This is a set of lessons on binding a response regulator receiver protein from Halobacteria, told through successive changes to one small designed protein.

Target sequence: MAPPDRIEHLLLAEDNPGDVRLTKELLKGWDRDPTVHVVSDGADALDFLHQSGEHGDAPRPDVVLLDLNLPRVDGTEVLRELDDDVRDIPVIVLSGTEPGGDKELDDLEDRVQAVAVKPLDVDVLDEVARSVQN

Starting binder: SEEEELLKKLAKDPKFRELFKLLEIYRLRVKRGYSEEAIEEVKEEIRSLGFKNVEEGLEYLKEKVGNPGLSDDELFKVIGKEVLSQ

Backbone model:
Amino acid sequence: MAPPDRIEHLLLAEDNPGDVRLTKELLKGWDRDPTVHVVSDGADALDFLHQSGEHGDAPRPDVVLLDLNLPRVDGTEVLRELDDDVRDIPVIVLSGTEPGGDKELDDLEDRVQAVAVKPLDVDVLDEVARSVQN
Amino acid sequence: SEEEELLKKLAKDPKFRELFKLLEIYRLRVKRGYSEEAIEEVKEEIRSLGFKNVEEGLEYLKEKVGNPGLSDDELFKVIGKEVLSQ
Repeated sequence: MAPPDRIEHLLLAEDNPGDVRLTKELLKGWDRDPTVHVVSDGADALDFLHQSGEHGDAPRPDVVLLDLNLPRVDGTEVLRELDDDVRDIPVIVLSGTEPGGDKELDDLEDRVQAVAVKPLDVDVLDEVARSVQN
Repeated sequence: SEEEELLKKLAKDPKFRELFKLLEIYRLRVKRGYSEEAIEEVKEEIRSLGFKNVEEGLEYLKEKVGNPGLSDDELFKVIGKEVLSQ
């Protein structure tokens, strides 16, 4: 199936309210204007992606922005626990450090489309949207 | 270094972190030509933290970092690296 150039739903998994606020502000500069869904812990992220629990009616996201530092179920555990039917959704890890300094992803690199250093640069999202088309 | 340790301590200060993020939002909204109402909304939040205005908030960041030779862009880049790494 030809990948769409449209990003309609974005899942942001981030527990820091200030970082959520700043990330949402940065996303307003992006010309795709997706609906942004926010979850604040890894268990909620898994429920959203698996369309279970309180998120049974959740839309399937076109892209996930995932902070690894989430309470209860952290972001690396989210990546490990994804069911096969949602593993093709591109995940961009949000990191506060330079790319390549995050050893947590060694055996999870095939689960991650990109690592974006905060604050988010929407050019990273454009690159992911184009690579999904392929 | 002493500068790196100072920034790490500042990045843990809730007031410093919140002010930094609000000033970034302010700068983005100004740069992108948001309405006066949308820009005033952020100014009000900065005042709620106890700052008279944006300029006082910016001076607070500069004073805490203690490096008067940094431009505003350099200041925000250096602070952002530490604040957003959490």

Everything that follows is computed, structures and outcomes alike: a prediction model's judgment of the interface, not a laboratory measurement, settles whether a change counts as a gain or a loss.

The first round made one substitution in the binder, V42→I. V42 sits on helix 3, where it made only slight contact with the target's R21. Against the starting design, which was the first incumbent (the best design so far), predicted binding was unchanged, so the incumbent stayed. I42 made the same faint contact with R21. Isoleucine is only slightly larger than valine and equally greasy, which probably explains why so little happened.

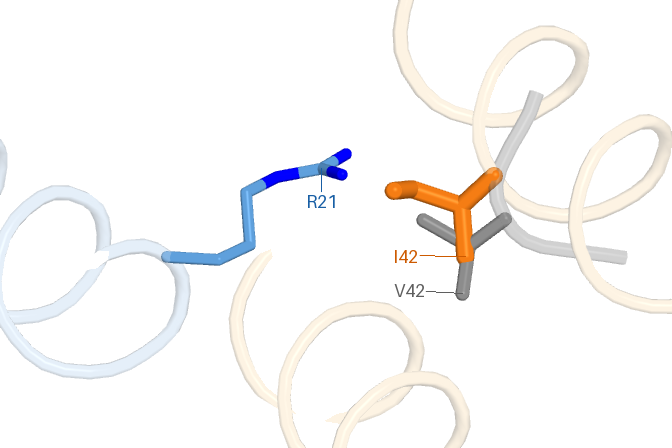
Close-up of V42→I near the target's R21, with the old side chain in gray, the new one in orange and the target's residue in blue. The close-ups each come from a single predicted structure, whose polar contacts are dashed; the text goes by what most predictions agree on, which may be fewer bonds.

The next round turned to helix 5 with K81→E. K81 lay at the edge of the interface, lightly touching the target's G96. The substitution replaces a positive charge with a negative one. The predicted effect was negative, and the incumbent was kept. The model gave no dependable placement for E81, so there are no new contacts to read. The reversal of charge is a plausible cause, but the faint original contact does not explain the loss by itself.

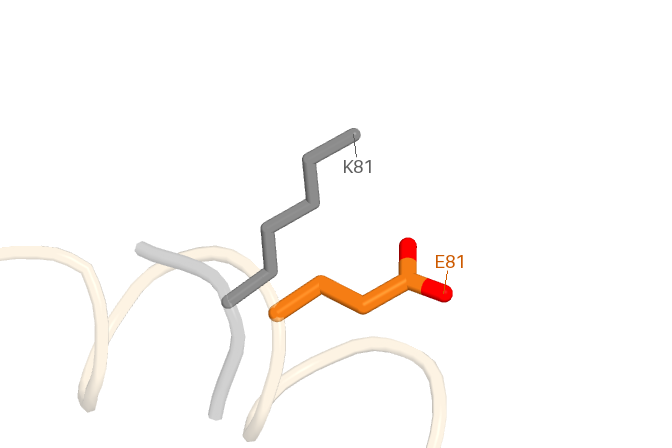
Close-up of K81→E, with no target residue near enough to be drawn.

Two substitutions came together in the third round: L28→F + E45→D. L28, on helix 2, packed against the target's L26, while E45, on helix 3, formed a salt bridge with the target's R21. The pair was predicted to bind much worse, and the incumbent stood. Neither new residue could be placed with confidence. Phenylalanine is bulkier than leucine, and aspartate is shorter than glutamate, so either change could have disturbed a good fit. The round cannot say which one did.

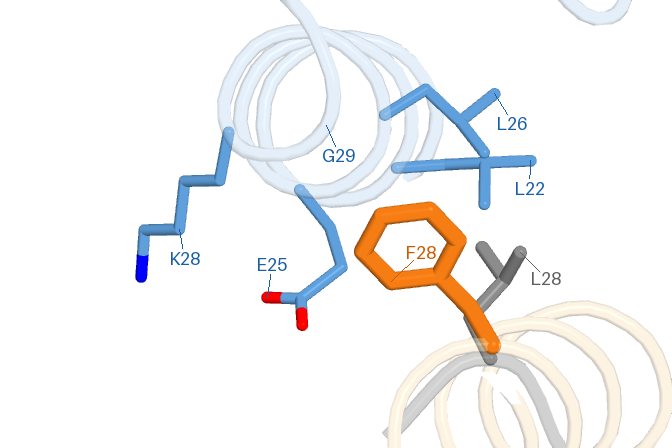
Close-up of L28→F, with the target's L22, E25, L26, K28 and G29.

The fourth round stayed on helix 2 with I25→H + R29→H. I25 packed on the target's R21, L22 and E25. R29 packed on E25 and formed a salt bridge with it, despite sitting close to two like charges, the target's R21 and K28. Predicted affinity decreased sharply, so the incumbent remained. The model no longer settled on a reliable arrangement for either histidine. Histidine is more polar than isoleucine and usually carries less positive charge than arginine, so both greasy packing and charge pairing were probably weakened, in shares that cannot be separated.

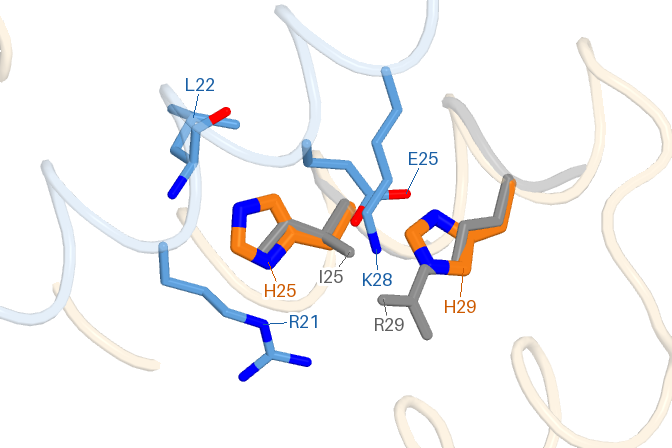
Close-up of I25→H and R29→H, laid onto the earlier design's pose, with the target's R21, L22, E25 and K28.

Next came R32→T, also on helix 2. The side chain of R32 hydrogen-bonded to the backbone of the target's E25. Threonine is polar too, but much shorter and uncharged. This variant was predicted to bind worse, and the incumbent was retained. T32 had no trustworthy position against the target. The likely reason is size: a small side chain has little with which to replace what a long arginine offered.

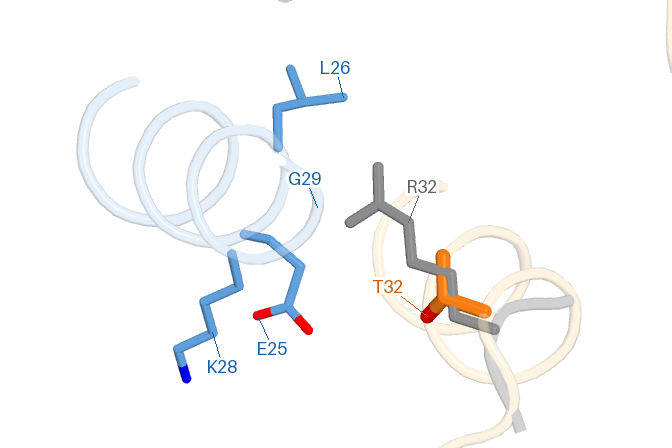
Close-up of R32→T, with the target's E25, L26, K28 and G29.

The sixth round combined F20→Y + E82→Y. F20 is on helix 2 and E82 on helix 5, and neither had a steady contact with the target. One substitution adds a hydroxyl group to an aromatic ring; the other trades a negative charge for such a ring. The predicted effect was positive, and the double variant became the new incumbent, so Y20 and Y82 were both carried forward. Neither tyrosine gained a steady contact with the target, so the contacts do not explain the improvement, nor can it be assigned to one of the two.

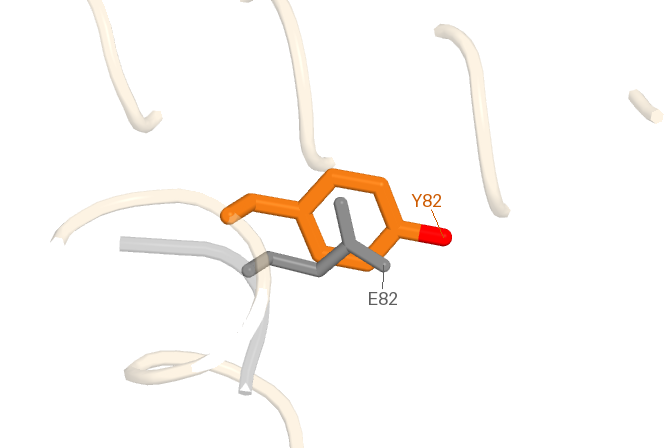
Close-up of E82→Y, with no target residue near enough to be drawn.

On this new background, the seventh round tried R32→Y + E45→Y. R32 still hydrogen-bonded to the backbone of the target's E25, and E45 still held its salt bridge with R21. Both charged residues were thus exchanged for neutral aromatic ones. Predicted binding was greatly reduced, and the incumbent stayed in place. Neither tyrosine was confidently positioned. Loss of the negative charge facing R21 is one likely contributor, though the effect of Y32 is mixed in with it.

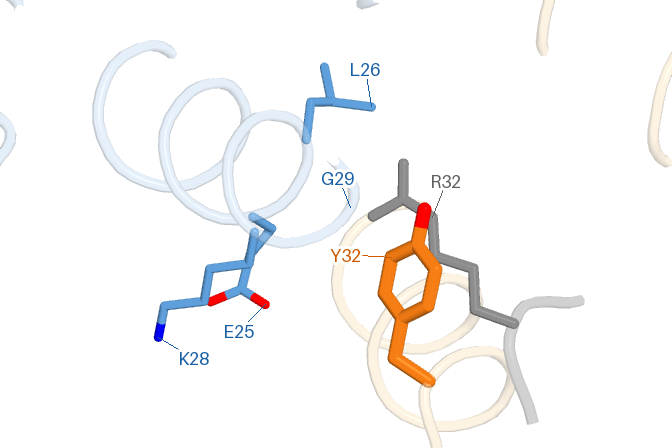
Close-up of R32→Y, with the target's E25, L26, K28 and G29.

V42→I then returned, this time with a partner: V42→I + V54→A. In the incumbent, neither V42 on helix 3 nor V54 on helix 4 had a steady contact with the target. The pair was predicted to bind better and became the new incumbent, carrying I42 and A54 forward. I42 now brushed the target's R21, A54 touched nothing on the target, and the unchanged L28 added packing on E25 to its contact with L26. That extra packing may have helped. V42→I alone had earlier been neutral, which hints that A54 or the altered background mattered, but no round tested V54→A by itself.

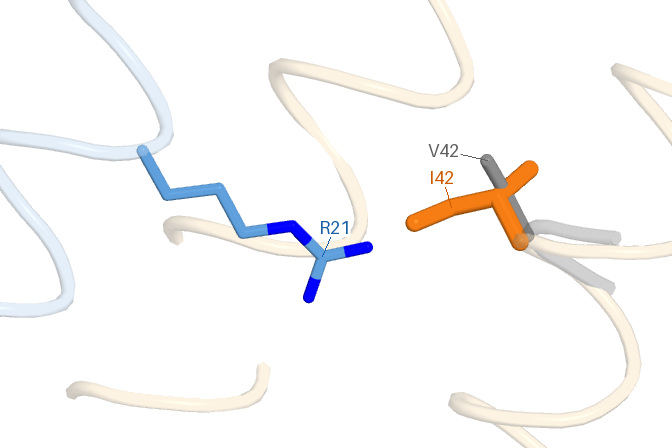
Close-up of V42→I, with the target's R21.

The ninth round paired L28→F + E45→K. L28 now packed on both E25 and L26 of the target, and E45 formed its salt bridge with R21. Lysine at position 45 would set a positive charge facing another positive charge. Predicted affinity decreased by a large margin, and the incumbent was unchanged. Again, no credible placement emerged for either new side chain. Repulsion between K45 and R21 is a reasonable suspicion, but F28 was present as well, so the blame remains shared.

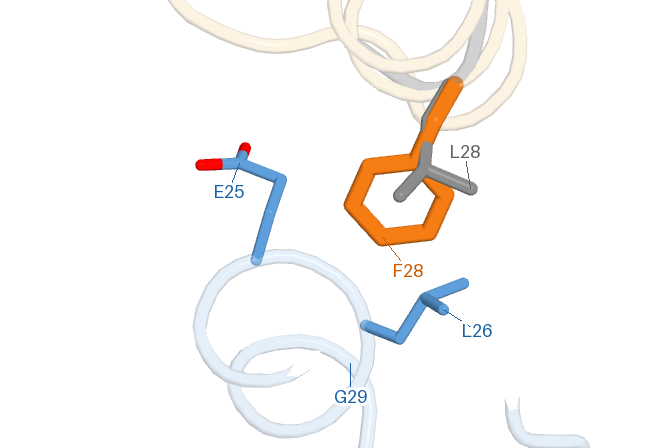
Close-up of L28→F, laid onto the earlier design's pose, with the target's E25, L26 and G29.

R32→Y was next tried alone. In this incumbent, the side chain of R32 hydrogen-bonded to the backbone of both E25 and L26 on the target. Predicted binding was unchanged, so the substitution was not carried forward. Y32 packed on the target's K28 and G29 instead, while the binder's R29 no longer sat close to K28. A broad aromatic ring may have made up for the lost hydrogen bonds, something a small threonine could hardly do. The result also suggests, without proving it, that Y45 did most of the harm in the earlier double substitution.

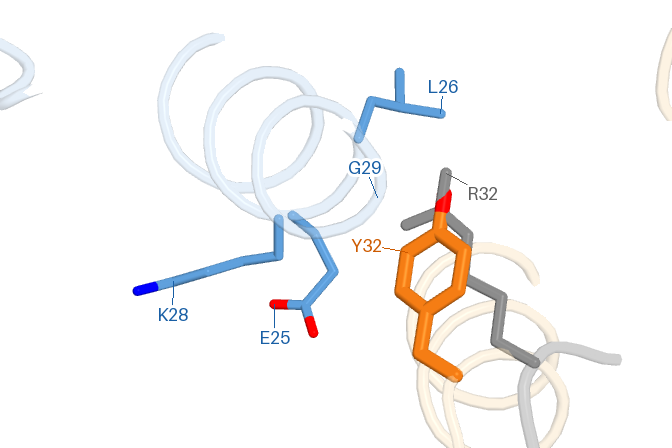
Close-up of R32→Y, with the target's E25, L26, K28 and G29.

The following round trimmed two helix 2 residues: L22→A + R29→A. L22 touched the target's R21 only lightly. R29 packed on E25 and formed a salt bridge with it, close to the like charges of R21 and K28. The double variant was predicted to bind far worse, and the incumbent held. The model offered no firm position for either alanine. Alanine cannot carry the charge that R29 set against E25, which probably accounts for part of the drop; the share due to L22 is unknown.

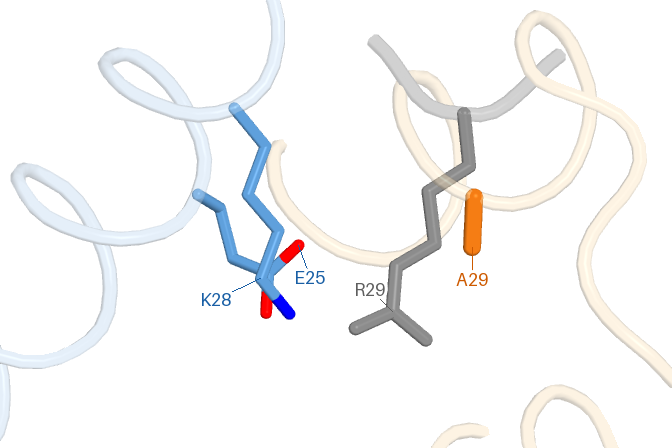
Close-up of R29→A, with the target's E25 and K28.

L28→R + S85→N followed. L28 packed on the target's E25 and L26, and S85, on helix 5, packed on G96. The first substitution puts a long charged side chain where a greasy one had been; the second enlarges a small polar one. Together they were expected to reduce affinity, so the incumbent was kept. R28 still packed on L26 but lost its packing on E25, while N85 kept its contact with G96. The poorer match between a charged arginine and greasy L26 is the likelier cause, although N85 was never tested separately.

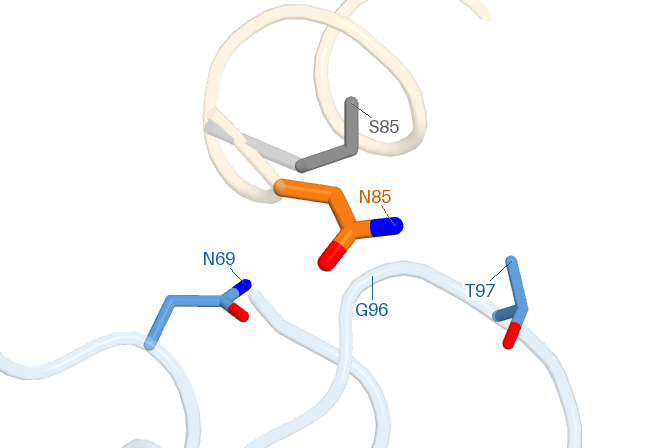
Close-up of S85→N, with the target's N69, G96 and T97.

Another pair of alanines came next, L22→A + I42→A. Both original residues, on helices 2 and 3, made slight contact with the target's R21. The predicted effect was strongly negative, and the incumbent stayed. Neither alanine kept a steady contact with the target. Less greasy surface near R21 may be part of the reason, yet contacts that slight do not fully explain so large a fall. L22→A has now appeared in two heavy losses, each time with a partner.

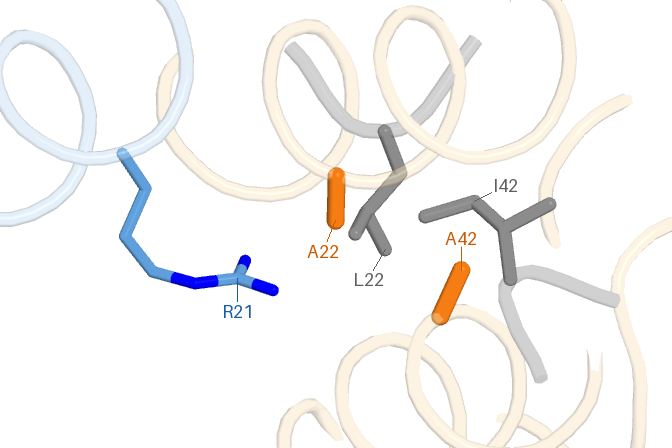
Close-up of L22→A and I42→A, with the target's R21.

The next substitution, K21→F, was on helix 2. K21 was well occupied: it hydrogen-bonded to the target's N16, packed on G18 and formed a salt bridge with D19. Phenylalanine can offer neither the charge nor the hydrogen bond. Predicted affinity increased by a large margin, and F21 was carried forward in a new incumbent. F21 packed on G18, D19 and L22, and the binder's R17 gained a hydrogen bond to N16. The gain probably reflects greasy aromatic contact with L22, with R17 taking over the link to N16.

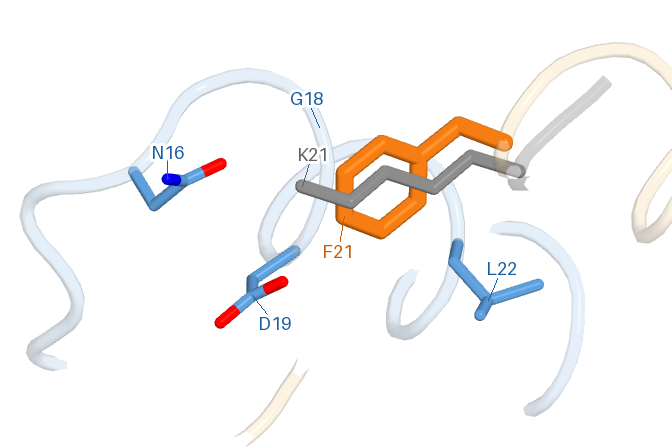
Close-up of K21→F, with the target's N16, G18, D19 and L22.

Position 81 was then revisited with K81→Q. In this incumbent, K81 had no steady contact with the target. Glutamine is polar but uncharged. Predicted binding stayed level, and the incumbent was retained. Q81 lightly touched the target's G96 and T97. Set beside the earlier loss with glutamate, this suggests that a positive charge is not needed here, whereas a negative one is unwelcome.

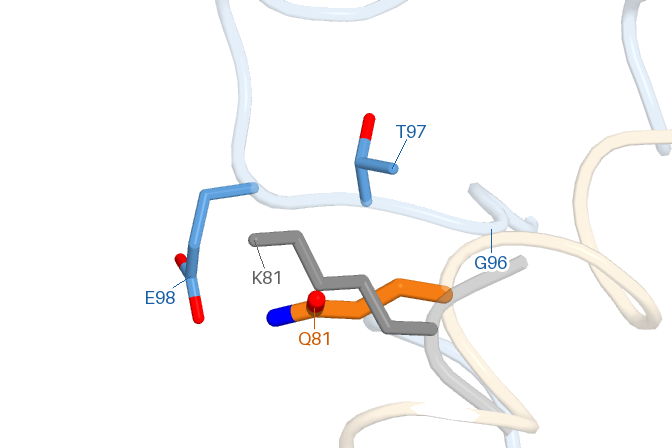
Close-up of K81→Q, with the target's G96, T97 and E98.

F21→Y + Y34→R came next. F21 packed on the target's G18, D19 and L22, and Y34, in a loop, hydrogen-bonded to E25. Predicted affinity did not change, so neither substitution was adopted. Y21 kept all of the packing and added hydrogen bonds to N16 and D19; R34 formed a salt bridge with E25 but sat close to the like charge of K28. New attractions may have been offset by new costs, though the pair hides each residue's own effect.

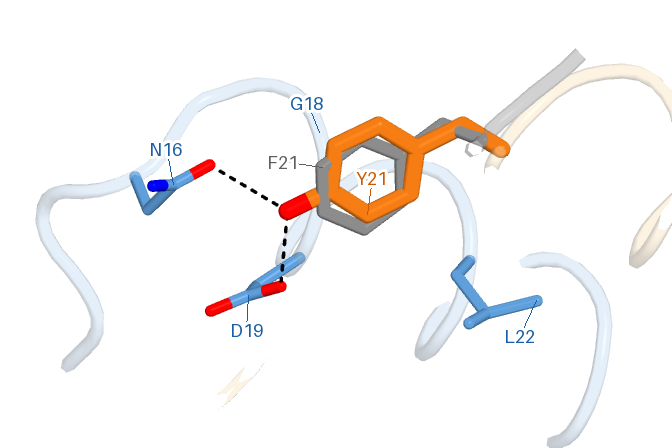
Close-up of F21→Y, with the target's N16, G18, D19 and L22.

The round after that made L84→E on helix 5. L84 packed on the target's K118 and P119, and its backbone hydrogen-bonded to K118. The substitution was predicted to bind worse, and the incumbent remained. E84 kept the packing and the backbone hydrogen bond, but its negative charge now lay close to the target's D19. Repulsion between the two is the likely reason.

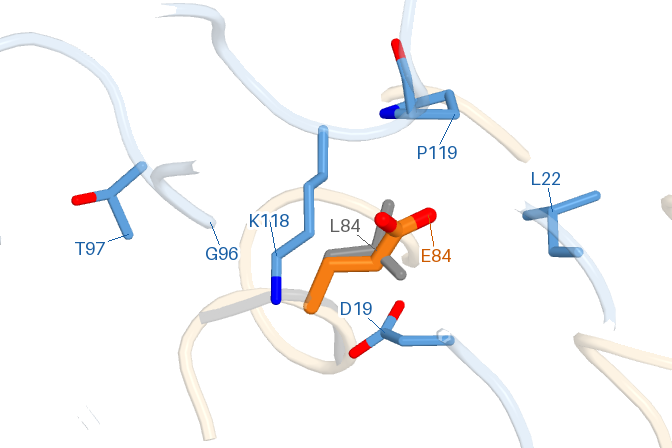
Close-up of L84→E, with the target's D19, L22, G96, T97, K118 and P119.

No later design displaced the incumbent that gained F21, which is therefore the overall best. It differs from the starting binder by F20→Y, K21→F, V42→I, V54→A and E82→Y, and its predicted affinity is far higher.

Final design: SEEEELLKKLAKDPKFRELYFLLEIYRLRVKRGYSEEAIEEIKEEIRSLGFKNAEEGLEYLKEKVGNPGLSDDELFKVIGKYVLSQ

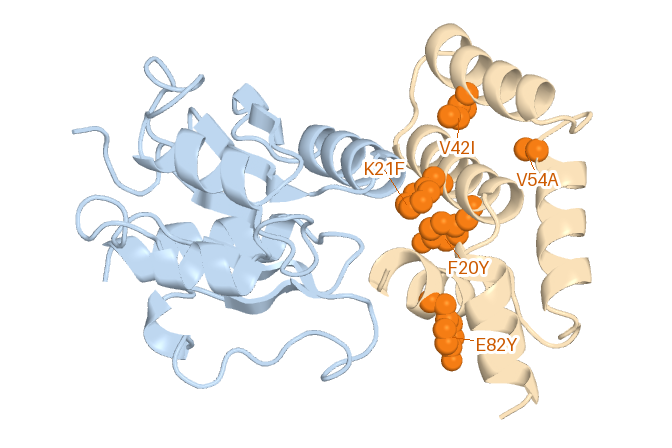
The whole final complex, with the target in pale blue, the binder in pale orange and the side chains that differ from the start as orange spheres.

What the predictions favor is a binder whose helix 2 carries most of the interface. Position 21 wants a large aromatic side chain against the target's G18, D19 and L22; phenylalanine gave the clearest gain, and tyrosine held level alongside R34. Positions 25 and 28 appear to want medium-sized greasy residues, isoleucine and leucine, though every alternative there was tested with a partner. L22 also looks worth keeping, with the same doubt. Position 29 seems to need arginine's positive charge facing E25. Position 32 accepts arginine or tyrosine, but not small threonine. On helix 3, glutamate at 45 pairs with the target's R21; aspartate, tyrosine and lysine all appeared in heavy losses, always in company. In the loop, position 34 should engage E25. On helix 5, position 84 favors greasy leucine, and negative charge is best avoided at both 81 and 84. Finally, residues that do not touch the target deserve attention too: changes at 20, 54 and 82 came with predicted gains that contacts alone do not explain.